The target is a DUF6894 domain-containing protein from Methylobacterium: MPRYFFDTNDGLDFRDHIGCEFRDQAALRRGALKAITGLLAAGSEKCDSYSVVLQVRDEQDETIFVIRSVCQIDIQDKF

The starting binder is an antibody Fv, numbered sequentially along each chain: VH: QVQLKQSGPGLVQPSQSLSITCTVSGFTRPAYDIHWVRQSPGKGLEWLGVITWTGTTNYNTPFTSRLSINKDNSKSQVFFKMNSLQSNDTAIYYCARMPNGPTDNGDYWGQGTLVTVSA VL: DILLTQSPVILSVSPGERVSFSCRASQSVKKDLHWYQQRTNGSPRLLIKYASLSIDGIPSRFSGSGSGTDFTLSINSVESEDIADYYCQQPGSGHLTFGAGTKLELK

Predicted structure:
Amino acid sequence: MPRYFFDTNDGLDFRDHIGCEFRDQAALRRGALKAITGLLAAGSEKCDSYSVVLQVRDEQDETIFVIRSVCQIDIQDKF
Amino acid sequence: QVQLKQSGPGLVQPSQSLSITCTVSGFTRPAYDIHWVRQSPGKGLEWLGVITWTGTTNYNTPFTSRLSINKDNSKSQVFFKMNSLQSNDTAIYYCARMPNGPTDNGDYWGQGTLVTVSA
Amino acid sequence: DILLTQSPVILSVSPGERVSFSCRASQSVKKDLHWYQQRTNGSPRLLIKYASLSIDGIPSRFSGSGSGTDFTLSINSVESEDIADYYCQQPGSGHLTFGAGTKLELK
Repeated sequence: MPRYFFDTNDGLDFRDHIGCEFRDQAALRRGALKAITGLLAAGSEKCDSYSVVLQVRDEQDETIFVIRSVCQIDIQDKF
Repeated sequence: QVQLKQSGPGLVQPSQSLSITCTVSGFTRPAYDIHWVRQSPGKGLEWLGVITWTGTTNYNTPFTSRLSINKDNSKSQVFFKMNSLQSNDTAIYYCARMPNGPTDNGDYWGQGTLVTVSA
Repeated sequence: DILLTQSPVILSVSPGERVSFSCRASQSVKKDLHWYQQRTNGSPRLLIKYASLSIDGIPSRFSGSGSGTDFTLSINSVESEDIADYYCQQPGSGHLTFGAGTKLELK
């Protein structure tokens, strides 16, 4: 199965050297979405505003797609 | 300050299992991988496997049948288990966080666990 | 797996001399190569990341160069505290590998 690498940046870069195998592009998209969603949730536990970019690379070091995400928690006065 | 602290037994009998816990503290970045490396006399450093921040595991080929790495994110703990130890598995075992990206300024190694497999 | 071949096995030098450590990869790793130092009874310590990038707290006498398959670690003036084993390591392709190491000793 092809191997893909999930690089992230949330203000600090993280280069994925390990990667993960995916059988097809649908599985890759689901895996990438699951990964960035988990990271966004973890980073947002301690910040009201957190953004992260996830870049998917193949074994030839070519970018396949990029996911850009932001979580912003707006606290209301009466909360 | 980031620390990796290892716990586990030092003396293991042949055919038994080795369990080591690596506890990570002081690290504020949510994405990090934990590697396991051993070192025996004359062999240098030998990579055993990794558990990634997404929970993916990757094992060095000779160990795939007897190595299991798991983690508990709520406790910041990584669990290393290797089955069927023999005398040639006597080594110092490390957990380590290695650099991830050009701006990553450091590595962090556990103190090492000397594992002796009695004859 | 990417094989890392380090040479020589042993370097014997006098204090103040310049030394170079060689690491060759069996296929291109681009700039993805790290250098580690291990003193007797110590854990490995990162010296150089991504072939040539410096690490905070590492003396400036340490430097790295190379890309692709051929890499060099250099110490421009060896000190007694530099007596150690030195390893190259590549982090990529799902399987990490270390070289077998080069021992630095004083004459």

All structures and changes in binding here are predicted, not measured.

Problem: I need a binder at least as good as the incumbent, the best design so far. Does the mutant with heavy Arg29→Ile and Thr56→Ile clear that bar?

Solution: No, it is predicted to fall short. In the starting design, Arg29 in CDR-H1 hydrogen-bonds to the backbone of target Leu12 and Asp13 and lies against Leu12 and Phe14, while Thr56 in CDR-H2 grazes target Gly19 and Cys20. The mutant cannot be placed reliably on the target. Isoleucine's side chain cannot form hydrogen bonds, a plausible cost, but the swaps are not separated.

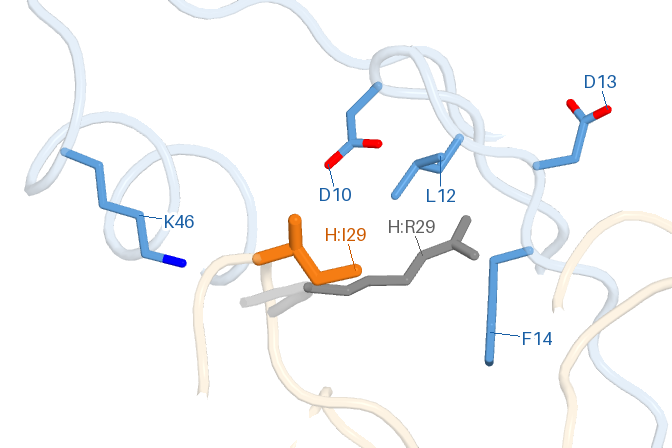
Heavy Arg29→Ile, with the old side chain gray, the new one orange, and target residues including Leu12, Asp13 and Phe14 blue. Each close-up shows one of several predicted models, with close polar atoms joined by dashes; the text goes by what most predictions agree on, which may be fewer bonds.

Problem: Do heavy Asp33→Thr and Asn100→Ile, with light Gly92→Val, do anything to binding?

Solution: Yes, they weaken predicted binding. Asp33 in CDR-H1 brushes target Phe14 and Ile18, Asn100 in CDR-H3 rests on Phe14, and Gly92 in CDR-L3 skims target His17. The mutant has no dependable modelled complex. Each new side chain branches close to the backbone and might crowd this patch.

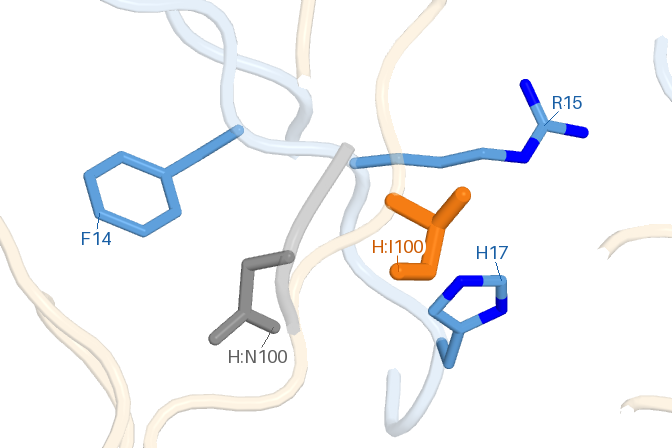
Heavy Asn100→Ile beside target Phe14, Arg15 and His17.

Problem: Can light Gly94→Met be regarded as beneficial for engaging the target?

Solution: No, it is predicted to be detrimental. Gly94 in CDR-L3 hydrogen-bonds backbone to backbone with target His17 and Ile18, whereas the mutant's position is uncertain. Such a close approach may depend on glycine's smallness and flexibility.

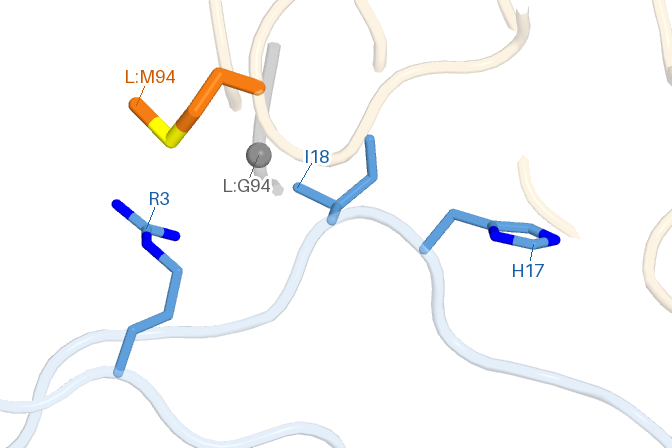
Light Gly94→Met with target Arg3, His17 and Ile18.

Problem: Is the heavy Asn105→Asp mutant worth synthesizing if my goal is tighter binding?

Solution: Probably not; predicted binding looks about the same. Neither residue at this CDR-H3 position keeps in contact with the target. Nearby heavy Thr103 gains a hydrogen bond to the backbone of target Asp13, without evident benefit. The starting design remains the incumbent.

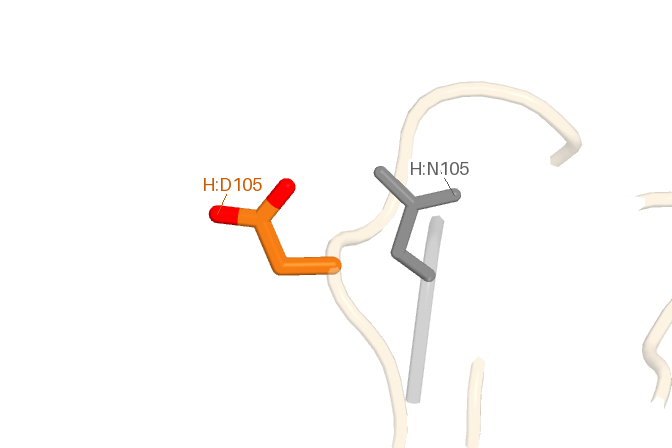
Heavy Asn105→Asp, with no target residue close enough to draw.

Problem: Do heavy Pro102→Glu and Asn105→Asp, with light Ser93→Thr, impair binding?

Solution: No, they greatly improve predicted binding, and this mutant becomes the incumbent. Pro102 in CDR-H3 has no lasting target contact, but Glu102 hydrogen-bonds through its backbone to target Asp13. Heavy Thr103 gains hydrogen bonds with Asp13 too, while Asp105 stays clear. Light Thr93 in CDR-L3 loses serine's backbone bond to target His17, and light Tyr50 also lets go of His17.

Replacing proline frees a backbone NH, which may help the loop grip the aspartate. Still, only Asn105→Asp has been tried alone, so no single swap earns the credit.

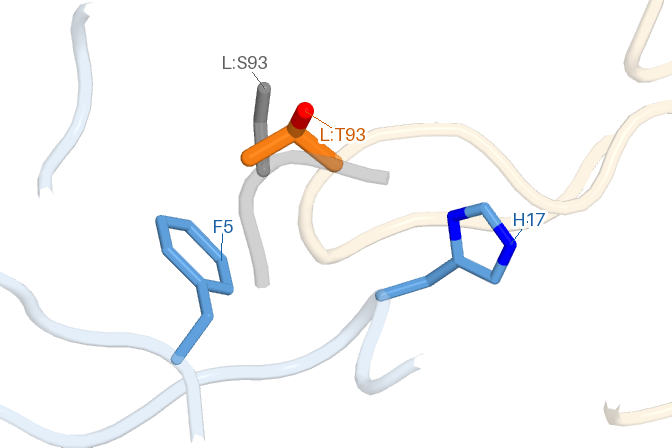
Light Ser93→Thr near target Phe5 and His17.

Problem: Does the heavy Gly101→Tyr mutant bind less or more avidly than the incumbent?

Solution: Far less avidly, by prediction. Gly101 in CDR-H3 grazes target Asp13, whereas tyrosine grazes target Arg15. Heavy Glu102 and Thr103 lose hydrogen bonds to Asp13, and a new salt bridge from heavy Arg29 to target Asp10 does not compensate. Glycine probably permits the loop shape that holds Asp13.

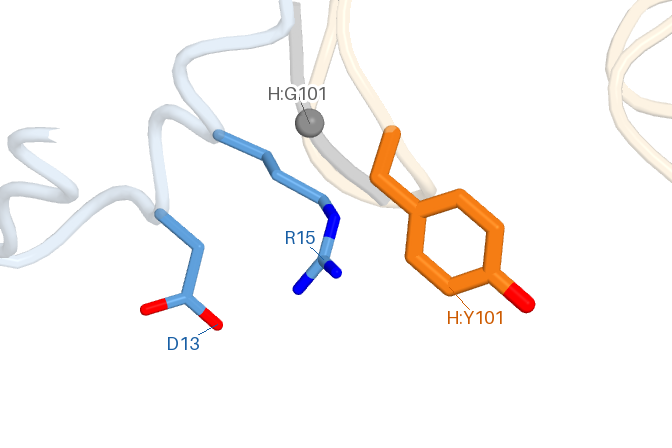
Heavy Gly101→Tyr with target Asp13 and Arg15.

Problem: Does the heavy Asp33→Thr mutant at least match the incumbent?

Solution: No, it is predicted to fall far short. Asp33 now sits against target Phe14, and threonine leaves no trustworthy bound arrangement. Its early branching may fit poorly beside the ring.

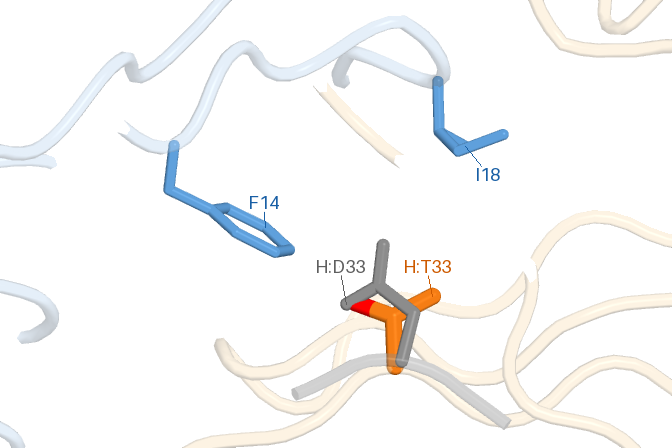
Heavy Asp33→Thr beside target Phe14 and Ile18.

Problem: Does heavy Arg29→Tyr have any effect on binding?

Solution: Yes, it sharply weakens predicted binding. The incumbent's arginine hydrogen-bonds to the backbone of target Leu12 and leans on Leu12 and Phe14. The mutant finds no convincing placement. A rigid, neutral ring seems a poor substitute for a flexible, positive side chain at this acidic loop.

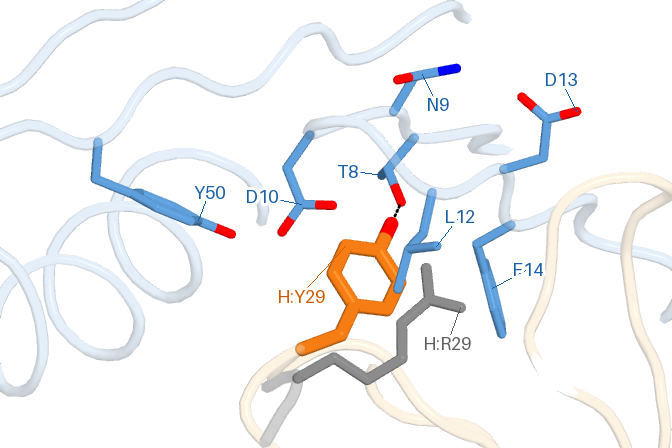
Heavy Arg29→Tyr among target residues including Asp10, Leu12, Asp13 and Phe14.

Problem: Are heavy Thr103→His and Asp104→Glu, with light Gly94→Ala, beneficial?

Solution: No, together they are predicted to be detrimental. His103 keeps much of threonine's hold on target Asp13 but loses the bond to its backbone and the contact with target Leu12. Glu104 gives up aspartate's faint touch on Asp13. Light Ala94 loses glycine's backbone bond to target His17, merely brushing His17 and Ile18. That echoes the methionine result, though either chain could be responsible.

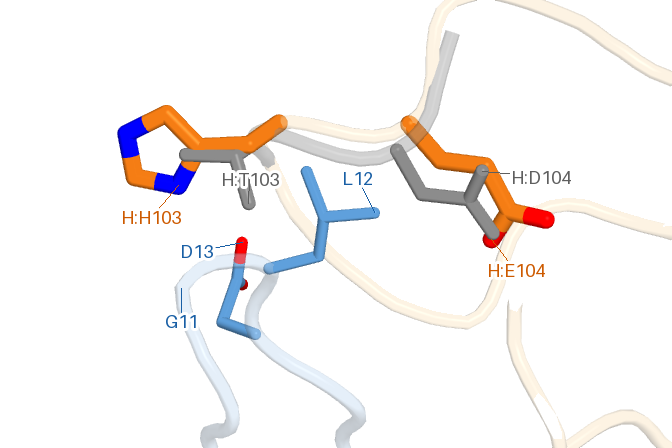
Heavy Thr103→His and Asp104→Glu by target Gly11, Leu12 and Asp13.

Problem: Is the heavy Pro30→Val mutant worth making for tighter binding?

Solution: No, it is expected to bind worse. Pro30 in CDR-H1 nestles against Leu39 and Ala42 on a target helix. Valine keeps only Leu39, and heavy Arg29 loses its bond to the backbone of target Leu12. Proline's ring may both fit the helix and brace its neighbor.

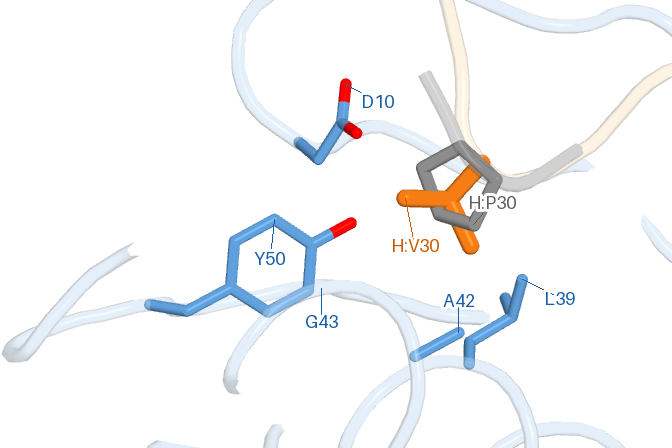
Heavy Pro30→Val facing target residues including Leu39 and Ala42.

Problem: Does heavy Asp33→Asn impair binding?

Solution: No, it improves predicted binding, making this mutant the incumbent. Asparagine keeps the contact with target Phe14. Heavy Asn100 gains a hydrogen bond to the backbone of target Arg15, while heavy Thr103 loses its packing against target Asp13. Unlike threonine, asparagine preserves aspartate's shape, and shedding the charge probably suits a place beside a nonpolar ring.

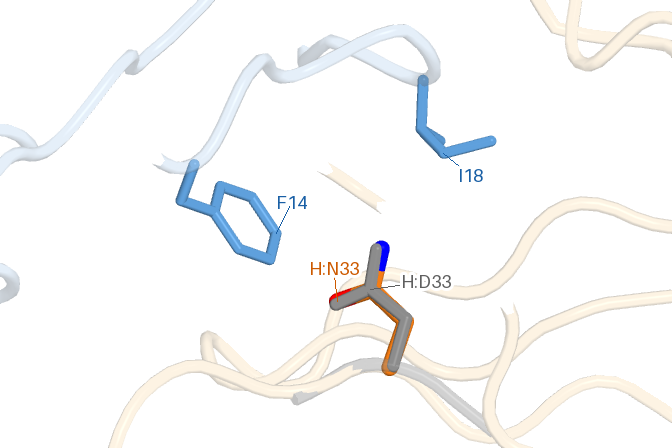
Heavy Asp33→Asn beside target Phe14 and Ile18.

Problem: Does the mutant with heavy Phe27→Ser, Tyr32→Asp and Gly101→Arg bind less or more avidly than the incumbent?

Solution: Far less avidly, according to the prediction. The original residues only skim target Lys46, Phe14 and Asp13, respectively, yet the mutant cannot be positioned with confidence. Losing the aromatic rings might unsettle CDR-H1, and arginine might distort CDR-H3 as tyrosine apparently does. These causes cannot be told apart.

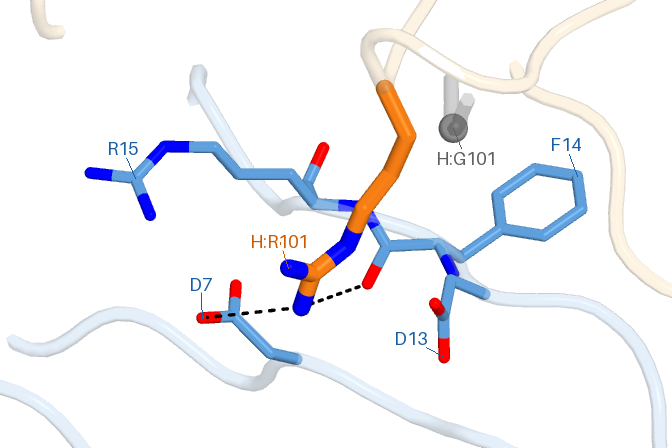
Heavy Gly101→Arg with target Asp7, Asp13, Phe14 and Arg15.

Problem: I need to equal or beat the incumbent. Does the mutant with heavy Arg29→His and Val50→Pro qualify?

Solution: No, it is predicted to fall short. Here Arg29 forms a salt bridge with target Asp10 besides holding the Leu12–Phe14 stretch. Histidine hydrogen-bonds to Asp10 and touches Asp10 and Leu12, but loses the salt bridge, the backbone bonds and Phe14. Pro50 in CDR-H2 meets target Ile18 as valine does.

Elsewhere, heavy Thr56 gains contact with target Cys20, heavy Trp53 leaves target Thr8, and heavy Asn100 loses a bond to target Arg15. Histidine's shorter reach is a plausible cause of the decline.

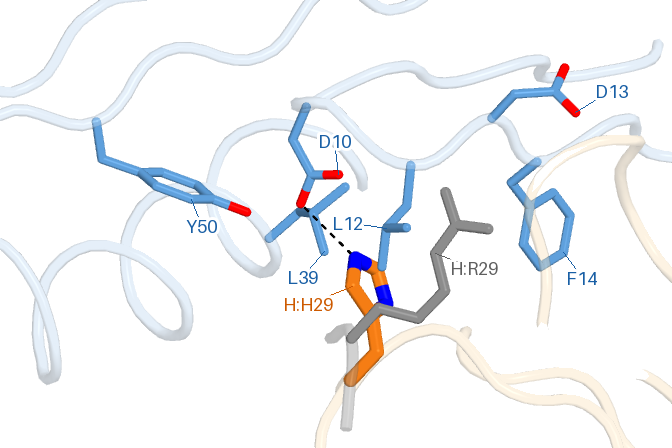
Heavy Arg29→His near target residues including Asp10, Leu12 and Phe14.

Problem: Do heavy Arg29→Ser and Thr52→Phe change binding at all?

Solution: Yes, they greatly weaken predicted binding. Arg29 spans the target loop from Asp10 to Phe14, and Thr52 in CDR-H2 rests on target Ile18. No reliable complex emerges for the mutant. Serine may be too short, phenylalanine too bulky, or both.

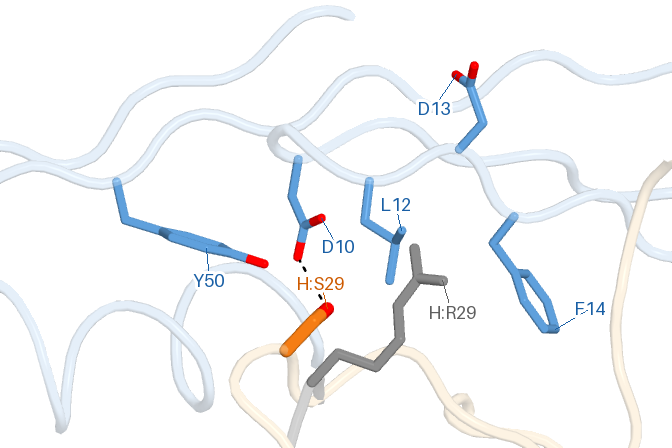
Heavy Arg29→Ser with target residues including Asp10, Leu12, Asp13 and Phe14.

Problem: Can heavy Arg29→His on its own be regarded as beneficial?

Solution: No, it is predicted to be strongly detrimental. Arginine's broad hold shrinks to a hydrogen bond and packing with target Asp10. Heavy Asn100 again loses a bond to target Arg15, and heavy Thr103 shifts its packing from target Leu12 to Asp13. This isolates arginine's value, probably its reach and charge. The milder decline alongside Val50→Pro hints at compensation, which the contacts do not clearly explain.

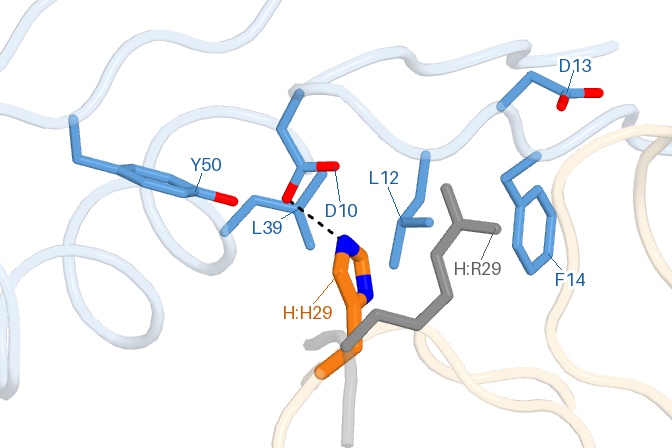
Heavy Arg29→His with target residues including Asp10, Leu12 and Asp13.

Problem: Is the mutant with heavy Asn100→Glu and light Asp32→Glu worth synthesizing for tighter binding?

Solution: Yes, likely so; predicted binding improves, and it becomes the incumbent. Light Asp32 in CDR-L1 hardly reaches target His17, but glutamate packs against it, hydrogen-bonds to it and forms a salt bridge with target Arg15. Heavy Glu100 keeps the contact with target Phe14 and the backbone pairing with Arg15, losing asparagine's additional bond there. Heavy Ala31 leaves Phe14. The longer light-chain acid is an appealing explanation, but neither swap is tested alone.

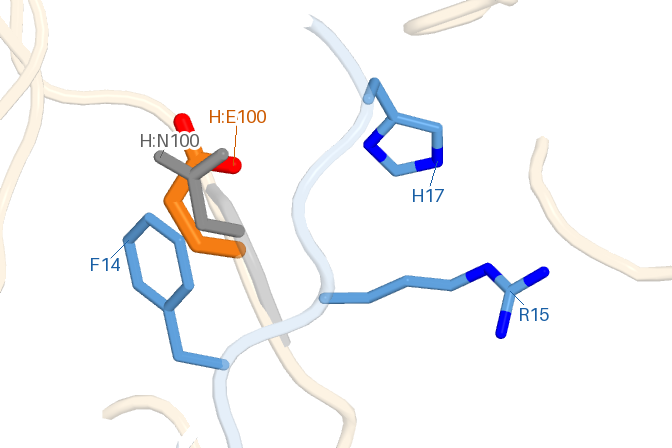
Heavy Asn100→Glu beside target Phe14, Arg15 and His17.

Problem: Do light Pro91→Ile and Leu96→Phe impair binding?

Solution: Yes, predicted binding is impaired. In CDR-L3, Ile91 keeps proline's contact with target His17 and adds a backbone hydrogen bond to it. Phe96 reaches target His17 and Ile18, where leucine has no lasting contact. Heavy Thr103 loses its contact with target Leu12, but the contacts, mostly gains, do not readily explain the decline.

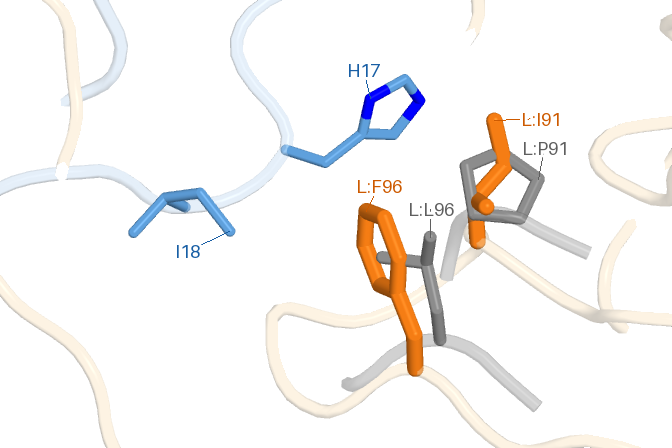
Light Pro91→Ile and Leu96→Phe with target His17 and Ile18.

The best design overall carries heavy Asp33→Asn, Asn100→Glu, Pro102→Glu and Asn105→Asp, with light Asp32→Glu and Ser93→Thr. It is predicted to bind far better than the start, with a confidently modelled interface.

Its sequence is: VH: QVQLKQSGPGLVQPSQSLSITCTVSGFTRPAYNIHWVRQSPGKGLEWLGVITWTGTTNYNTPFTSRLSINKDNSKSQVFFKMNSLQSNDTAIYYCARMPEGETDDGDYWGQGTLVTVSA VL: DILLTQSPVILSVSPGERVSFSCRASQSVKKELHWYQQRTNGSPRLLIKYASLSIDGIPSRFSGSGSGTDFTLSINSVESEDIADYYCQQPGTGHLTFGAGTKLELK

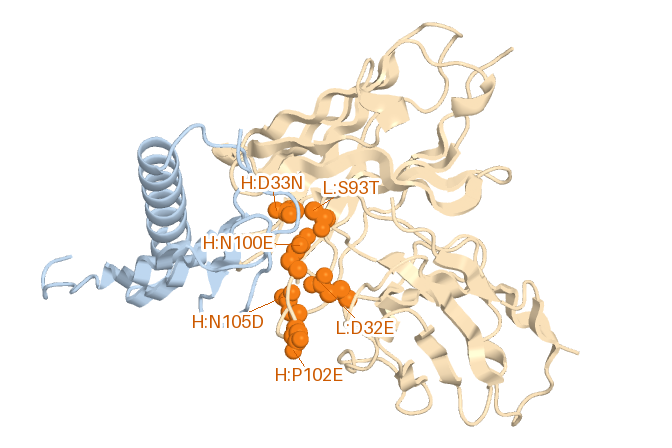
The whole final complex, with the target pale blue, the binder pale orange and side chains that differ from the start as orange spheres.

The predictions favor a binder that follows the target's loop from Leu12 to Ile18, bonding repeatedly to its backbone. Around target Leu12 to Phe14, they favor long, positive arginine at heavy 29, neutral asparagine at heavy 33, and a CDR-H3 with Gly101 followed by a free backbone NH at 102 and threonine at 103. At target Arg15 and His17, they favor glutamates at heavy 100 and light 32, supported only as a pair, with light Pro91 and Gly94 retained.

Nonpolar contacts complete the modelled interface. Heavy Pro30 meets target Leu39 and Ala42, heavy Val50 and Thr52 meet target Ile18, and heavy Trp53, never varied, covers target Thr8, Phe14, Ala35 and Leu39. The predictions argue against replacing heavy Arg29 or Pro30, placing threonine at heavy 33, adding bulk at heavy Gly101 or light Gly94, and assuming that extra contacts mean tighter binding.